# Mutating a minibinder against a Roadblock/LC7 protein

The target is a Roadblock/LC7 domain-containing protein from Neptunomonas.

Target sequence: MSQLLKKLERMSGAKMSAIVMSGRPVVSTFNAEQQRLLELSKTTCEQLLTDSEQLHIVTVEDEETASFDEVHMQVNSDYVFGLRLNQRALFISIADSRSDLLKTQKTLRSARRVLNKFVDSVIAQRKSS

Starting binder: MKNYILKVIGYDKKGEALIEHDLTNGIFTVSPKVKKIRGDPEEMMKRAKALLEPIAEELEALQ

Structure prediction before any mutation:
């Protein structure tokens, strides 16, 4: 549902975003000229998250692993954010670098629950068809 | 690719950063809480830089 993405974009300062499931965008605000950027962002985020699973971090508090659910890319004046969701879905967001990057990151990270509800609802609908 | 850099961050249960690659200055930061890392973070950093180049080119082309 693109209204969810539009609301998150307004709150975070993002210019475009998408939710990808099974390698395909199920909802997106990327336009026709931005489809290659979406594909590159998807592939890169998925590869980085997969590579990060090979890193195991042990802390003095006996934690066995870190969570690598997030990818942050800064490219020129753009910020690309990737977030792993339920069912191996991927949320991608592209924003201008702004003076309040912490607010952007906090807003995008806080959206995990809402984004997961969307993913779960898509899965439920597919099972009913 | 210019002077722009990927940040890849590993977090603890509290959401606090444990490791961070900051390619702007070629810095790999490890929290004092980290005792051991299994894997190859420098190889991961090299791959991240290579993956970033096509994105940078596409963003420039779209301007």
């Amino acid at each position: 549902m693109s209204q969810l993405l539009k609301k998150l974009e307004r709150m975070s300062g993002a210019k475009m975003s998408a939710i990808v499931m099974s390698g395909r965008p199920v909802v997106s605000t990327f336009n026709a000229e931005q489809q290659r950027l979406l594909e590159l962002s998807k592939t890169t985020c998925e590869q980085l998250l997969t590579d990060s699973e090979q890193l195991h971090i042990v802390t003095v508090e006996d934690e066995e692993t870190a969570s690598f659910d997030e990818v942050h890319m800064q490219v020129n004046s753009d910020y690309v954010f990737g977030l792993r969701l339920n069912q191996r879905a991927l949320f991608i967001s592209i924003a201008d670098s702004r003076s309040d990057l912490l607010k952007t990151q906090k807003t995008l990270r806080s959206a995990r629950r809402v984004l997961n509800k969307f993913v779960d609802s898509v899965i439920a609908q597919r099972k009913s068809s | 690719m210019k002077n722009y850099i990927l940040k890849v961050i590993g977090y603890d249960k509290k959401g606090e950063a444990l490791i961070e690659h900051d390619l702007t200055n070629g810095i790999f930061t490890v929290s004092p809480k980290v005792k051991k890392i299994r894997g190859d973070p420098e190889e991961m950093m090299k791959r991240a830089k290579a993956l970033l180049e096509p994105i940078a080119e596409e963003l420039e082309a779209l301007q």

All structures here are computed, so every effect on binding is a prediction rather than a measurement.

## K33L + L51E

With K33L + L51E, the binder is predicted to grip the target worse than the starting design, which remains the reference, the best design so far. Binder L51, on the helix, lies against target T44, Q47 and L48; glutamate only grazes T44 and Q47, and a charge probably suits this partly greasy patch poorly. In the binder's loop, L33 loses the backbone hydrogen bond K33 makes to target V60. Either mutation could be responsible.

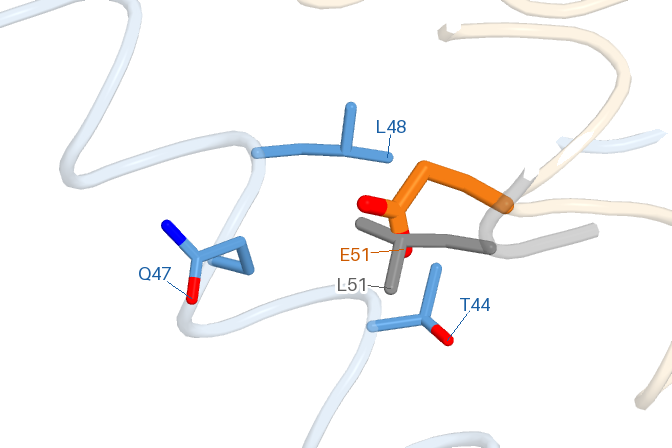
L51E beside target T44, Q47 and L48, with the old side chain gray, the new one orange and target residues blue. These views use one predicted model apiece and draw its polar contacts as dashes; only those that persist from model to model count as bonds in the text.

## K36F + I55K

Modeling suggests that K36F + I55K greatly loosens binding relative to the reference, leaving no reliable pose. In the reference, binder loop residue K36 bonds through its backbone to target V58, and helix residue I55 nestles among target L40, T44 and M73. Burying a lysine there should be costly, though K36F may contribute too.

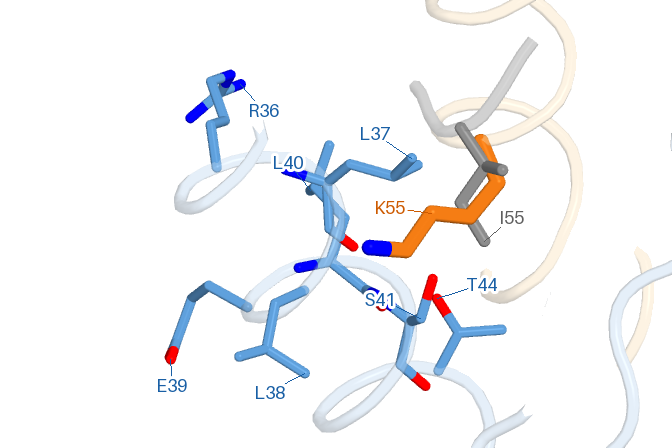
I55K, laid onto the earlier design's pose, with target residues R36 through S41 and T44.

## A48I + I55V

Following A48I + I55V, the complex is predicted to be less stable. On the binder's helix, I48 presses against target L48, which alanine only brushes, while the shorter V55 keeps target L40 and T44 but lets go of M73. Binder L6 also loses target L48. Added bulk at one site, a gap at the other, or both may explain the decline.

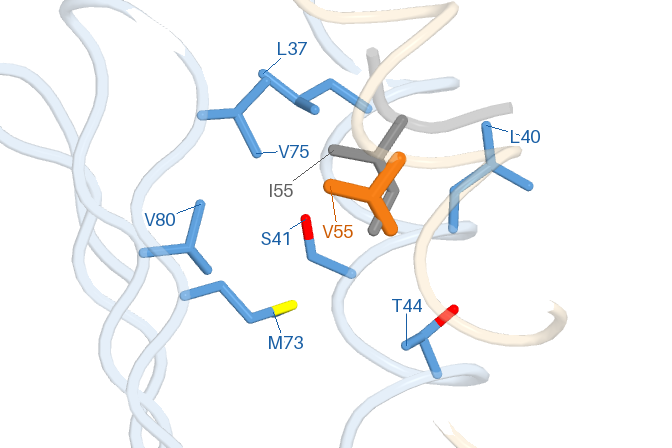
I55V among target residues including L40, T44 and M73.

## V8F + L59F

With V8F + L59F, the computed grip is far worse, and the binder cannot be placed with confidence. In the reference, V8 on the binder's first strand meets target F68, and L59 on its helix meets target L37, V75 and D78. Both sites receive a larger ring, so crowding is plausible, but this design cannot say where.

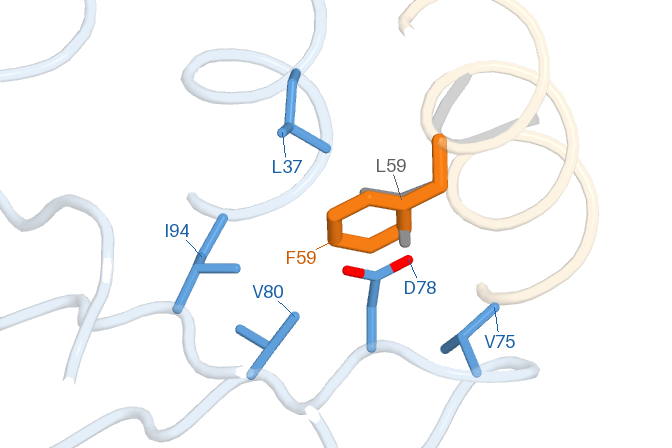
L59F with target L37, V75, D78, V80 and I94.

## K35A

The modeled complex suggests that K35A loosens binding. Binder K35 lays its side chain along target V58 and T59 and makes a backbone hydrogen bond to V58. Alanine contacts target I57 instead, the pose shifts, and binder K33 loses its backbone bond to target V60. The long aliphatic stem of lysine probably helps hold this loop against the target's strand.

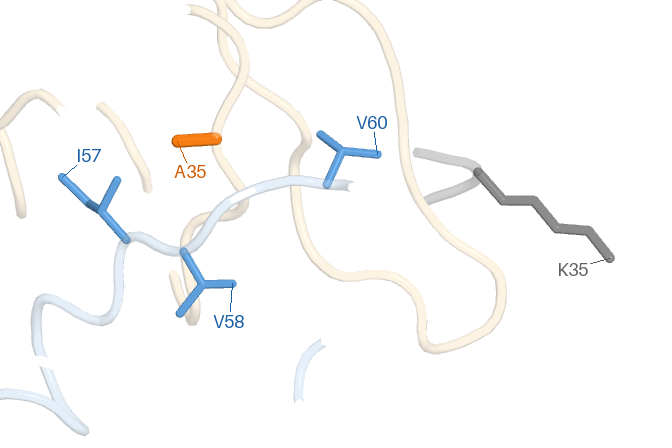
K35A near target I57, V58 and V60, with the old binder laid onto the new pose.

## I5K + L59F

Following I5K + L59F, the predicted complex is more stable, and this design becomes the reference. Binder K5, just before the first strand, keeps the backbone bond to target Q74 and adds side-chain contact with it. Binder F59 retains target L37 and D78 and trades V75 for V80 and I94, a hydrophobic surface suited to a ring. Neither mutation can claim the gain alone, but since F59 is accommodated here, V8F is the likelier culprit in V8F + L59F.

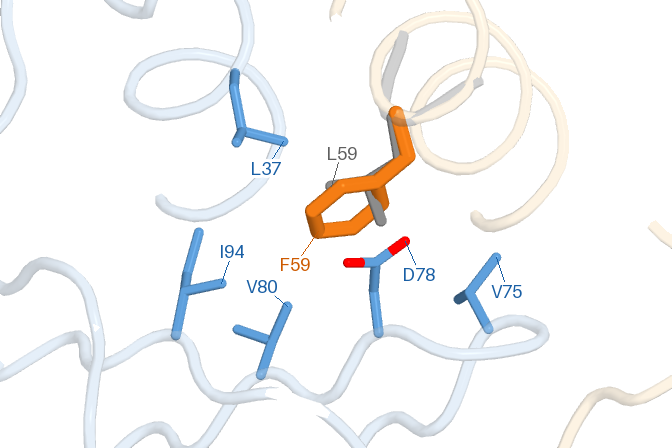
L59F alongside target L37, V75, D78, V80 and I94.

## P54A

With P54A, the binder is expected to grip better, and the mutation is carried forward. Local contact actually shrinks: proline rests on target L40, whereas alanine hardly reaches it. Elsewhere, binder V8 and H21 pick up target S52, H21 through a hydrogen bond, while binder Y11 releases target E70. Removing a proline from the helix may let the binder settle differently in this pose.

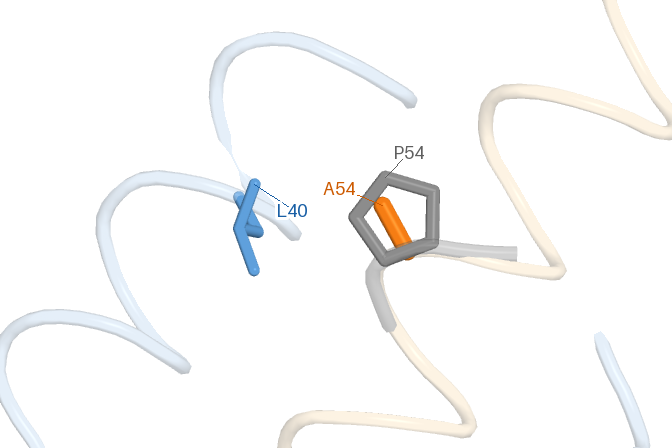
P54A next to target L40.

## L52F + L62A

The model suggests that L52F + L62A loosens binding sharply. On the binder's helix, F52 meets the same target residues as leucine, M73 and V75, so its bulk buys no new partner. Near the helix end, A62 gives up leucine's contacts with target E33 and L37. Binder K5 and V8 also lose contact with target Q74 and S52, respectively. Crowding and a loosened helix end are both possible causes.

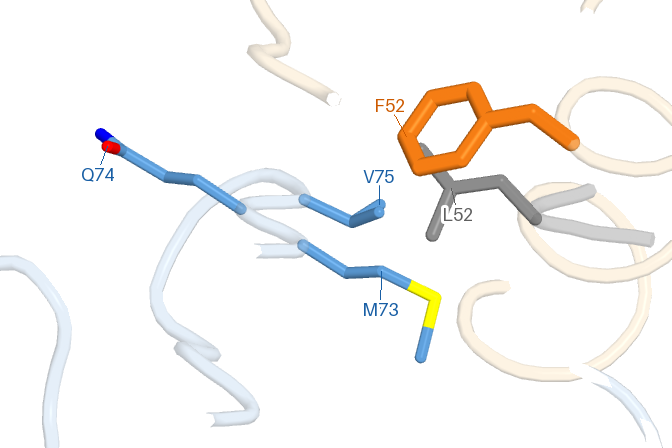
L52F with target M73, Q74 and V75.

## K5T + A48F

Following K5T + A48F, the computed complex is far less stable. Binder T5 keeps the backbone pairing with target Q74 and swaps lysine's packing for another hydrogen bond to that backbone. Binder F48 spreads over target Q47, L48 and D51, while binder V8 and H21 lose interactions with target S52, and binder D12 approaches the like-charged target E64. As with A48I, a larger residue at 48 may wedge the surfaces apart, although neither substitution is tested alone.

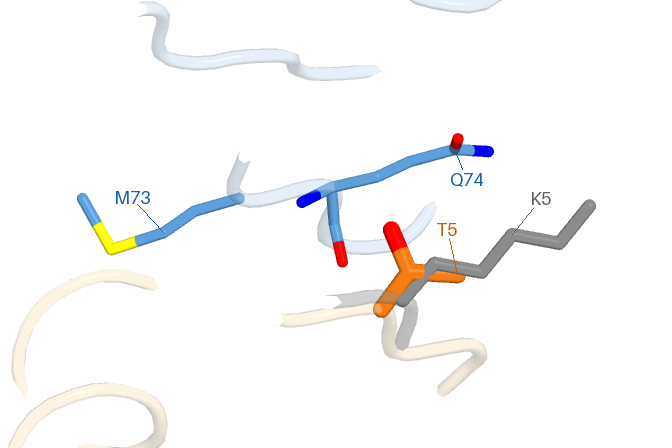
K5T beside target M73 and Q74.

## G10L + Y11F

With G10L + Y11F, the predicted grip improves, giving a new reference. Both sit on the binder's first strand. Where glycine merely skims the target, L10 puts a hydrophobic side chain against target F68 and V71. Y11 bonds to the backbone of target S67, whereas F11 pairs with target D69 and E70 and rests on E70 and H72.

The pose shifts, and the strand slides by about two residues: binder K5 now pairs with target N76 instead of Q74. The benefit may come from this new register as much as from either side chain.

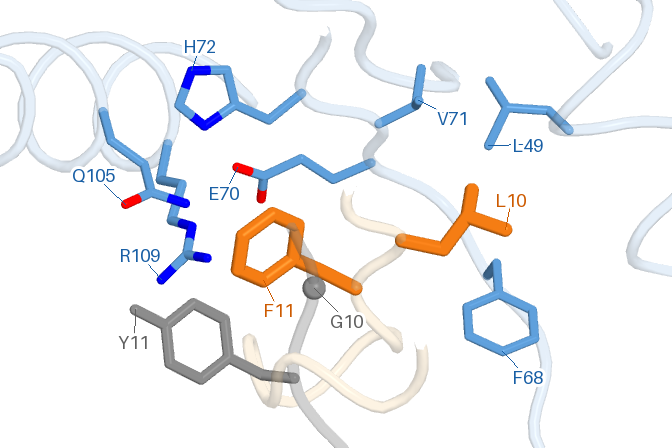
G10L and Y11F near target F68, E70, V71 and H72, with the old binder laid onto the new pose.

## I9L + A48G

The modeled complex suggests that I9L + A48G leaves binding essentially unchanged, so the reference stands. Binder strand residue 9 holds target H72 through its backbone, which leucine does as well as isoleucine. Binder G48 largely withdraws from target L48, while binder L10 gains target L48, L49 and S52, perhaps compensating.

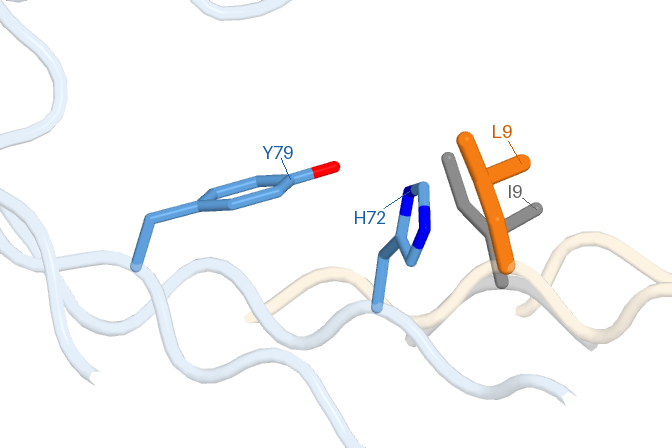
I9L with target H72 and Y79.

## K5I + E42K

Following K5I + E42K, the complex is predicted to be about equally stable, and neither mutation is kept. Binder I5 reproduces lysine's contact with target Q74 and its backbone bonds to N76, so the charge seems dispensable in this register. Position 42 on the binder's helix has no consistent target partner with either charge.

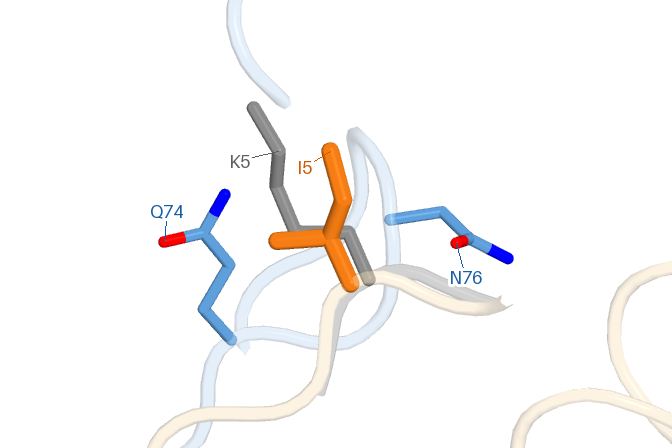
K5I beside target Q74 and N76.

## F11L + F59H

With F11L + F59H, the binder is predicted to grip worse. Binder L11 preserves the strand pairing and the contacts with target E70 and H72, adding V71, but the following loop rearranges: binder K13 loses its backbone bond to target S67, and K14 its salt bridge to target D62. Binder H59 keeps target L37 and hydrogen-bonds to D78, while losing V75, V80 and I94. The cost could arise at either site.

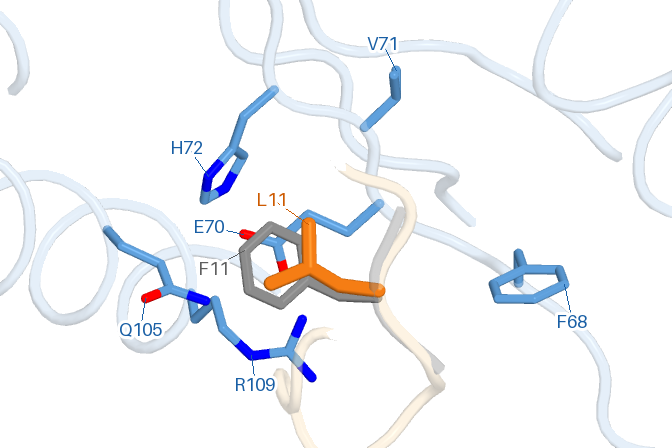
F11L among target residues including F68, E70, V71 and H72.

## D40N + F59E

Modeling suggests that D40N + F59E makes little difference to binding, and the reference is retained. Binder loop residue 40 only grazes target L55 in either form. Binder E59 keeps target V75 and D78, loses L37, V80 and I94, and brings its negative charge close to D78. That looks unfavorable, and the contacts do not explain the tolerance. It does weaken the idea that lost ring contacts alone account for F11L + F59H.

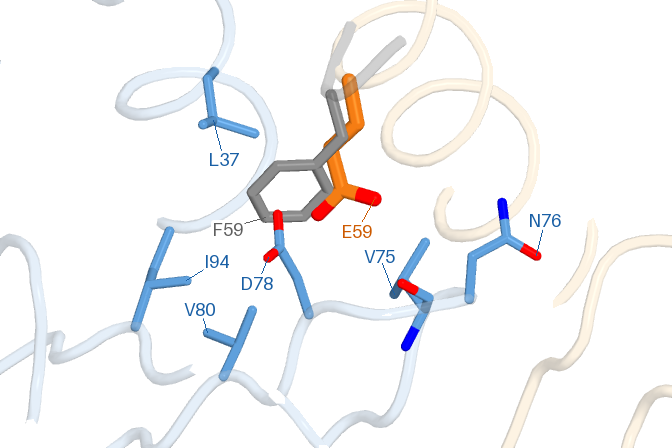
F59E with target residues including L37, V75, D78 and V80.

## D12N + F59L

Following D12N + F59L, computed stability is about the same, so neither mutation is adopted. Binder strand residue 12 stays at the fringe of target S67, F68 and D69. The restored L59 contacts target L37, V75 and D78 without reaching V80 or I94. In this pose, phenylalanine's extra reach appears optional.

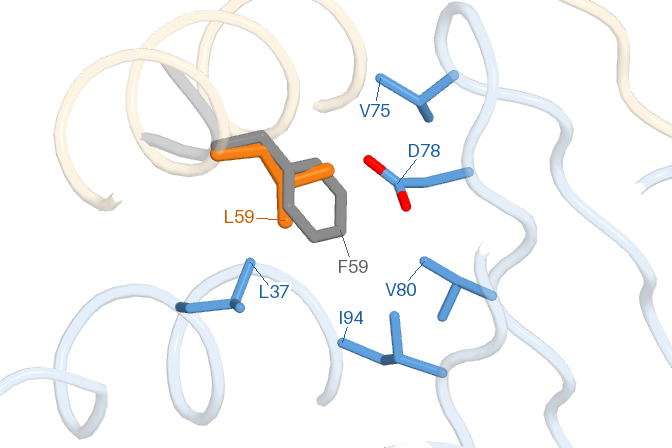
F59L against target L37, V75, D78, V80 and I94.

## E58S

With E58S, the expected grip is much the same, and the reference keeps its glutamate. On the binder's helix, E58 lies against target R36 and L37 and forms a salt bridge with R36. Serine loses R36 but stays against L37 and hydrogen-bonds to its backbone. Either the salt bridge contributes little or the new bond offsets it.

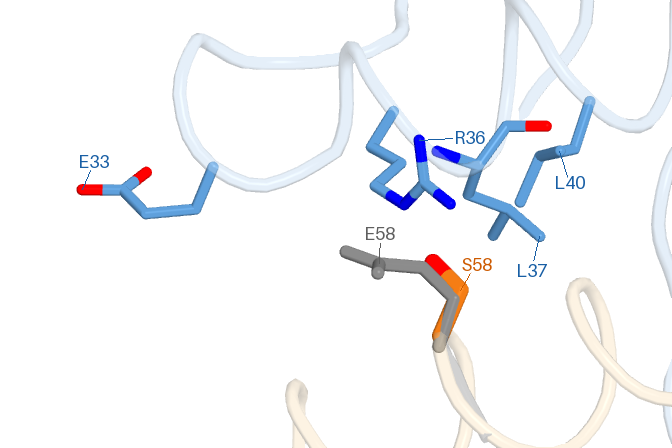
E58S with target E33, R36, L37 and L40.

## K5I + A54P

The modeled complex suggests that K5I + A54P leaves binding about where it is, and the reference holds. Binder I5 again matches lysine at target Q74 and N76, and binder residue 54 contacts target L40 as either alanine or proline. The earlier advantage of P54A therefore seems to depend on context, perhaps on the pose before the strand slid.

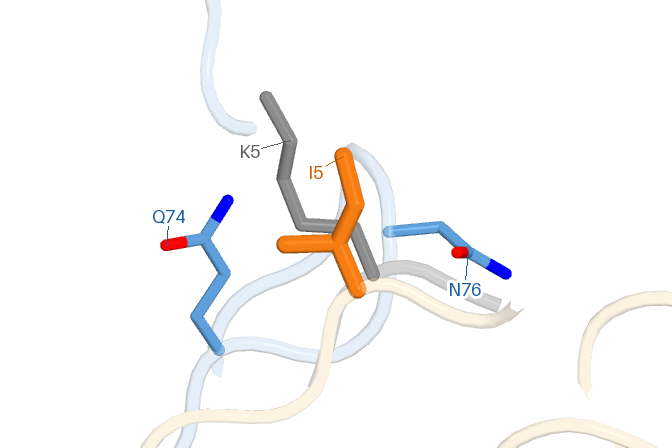
K5I next to target Q74 and N76.

## The resulting binder

The best design overall carries I5K + G10L + Y11F + P54A + L59F. It is predicted to bind far better than the starting design, with a confidently modeled interface.

Final binder: MKNYKLKVILFDKKGEALIEHDLTNGIFTVSPKVKKIRGDPEEMMKRAKALLEAIAEEFEALQ

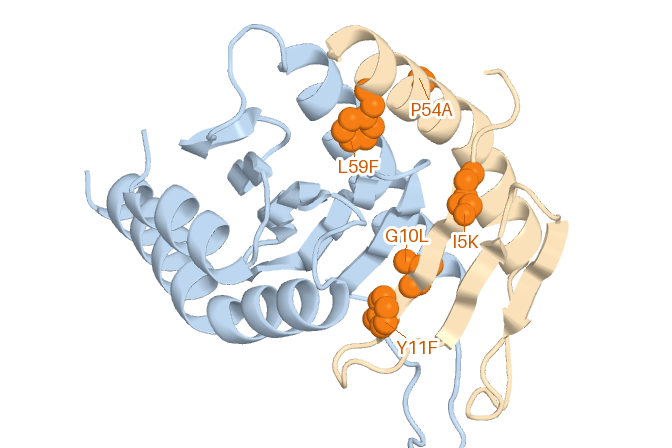
The whole final complex, with the target pale blue, the binder pale orange and side chains that differ from the start as orange spheres.

## What this target wants

The predictions favor a binder that pairs backbones with the target along two stretches. Binder residues 5 to 13 follow target N76 back to S67, with hydrophobic L10 against target F68 and V71 and aromatic F11 over E70 and H72. Binder residues 33 to 39 follow target V60 back to L55, where the long side chain of K35 is preferred to alanine.

The binder's helix supplies a hydrophobic face, with L51, L52, I55 and L62 covering target L37, L40, T43, T44, M73 and V75. The models favor keeping these aliphatic and full-sized, with alanine or glycine at binder 48. Charge at binder 51 or 55, shortening at 55 or 62, and added bulk at 8, 48 or 52 are best avoided, although each is seen only alongside another mutation. In the final pose, binder positions 5, 12, 40, 42, 54, 58 and 59 are predicted to offer more freedom, even where a ring or salt bridge looks important.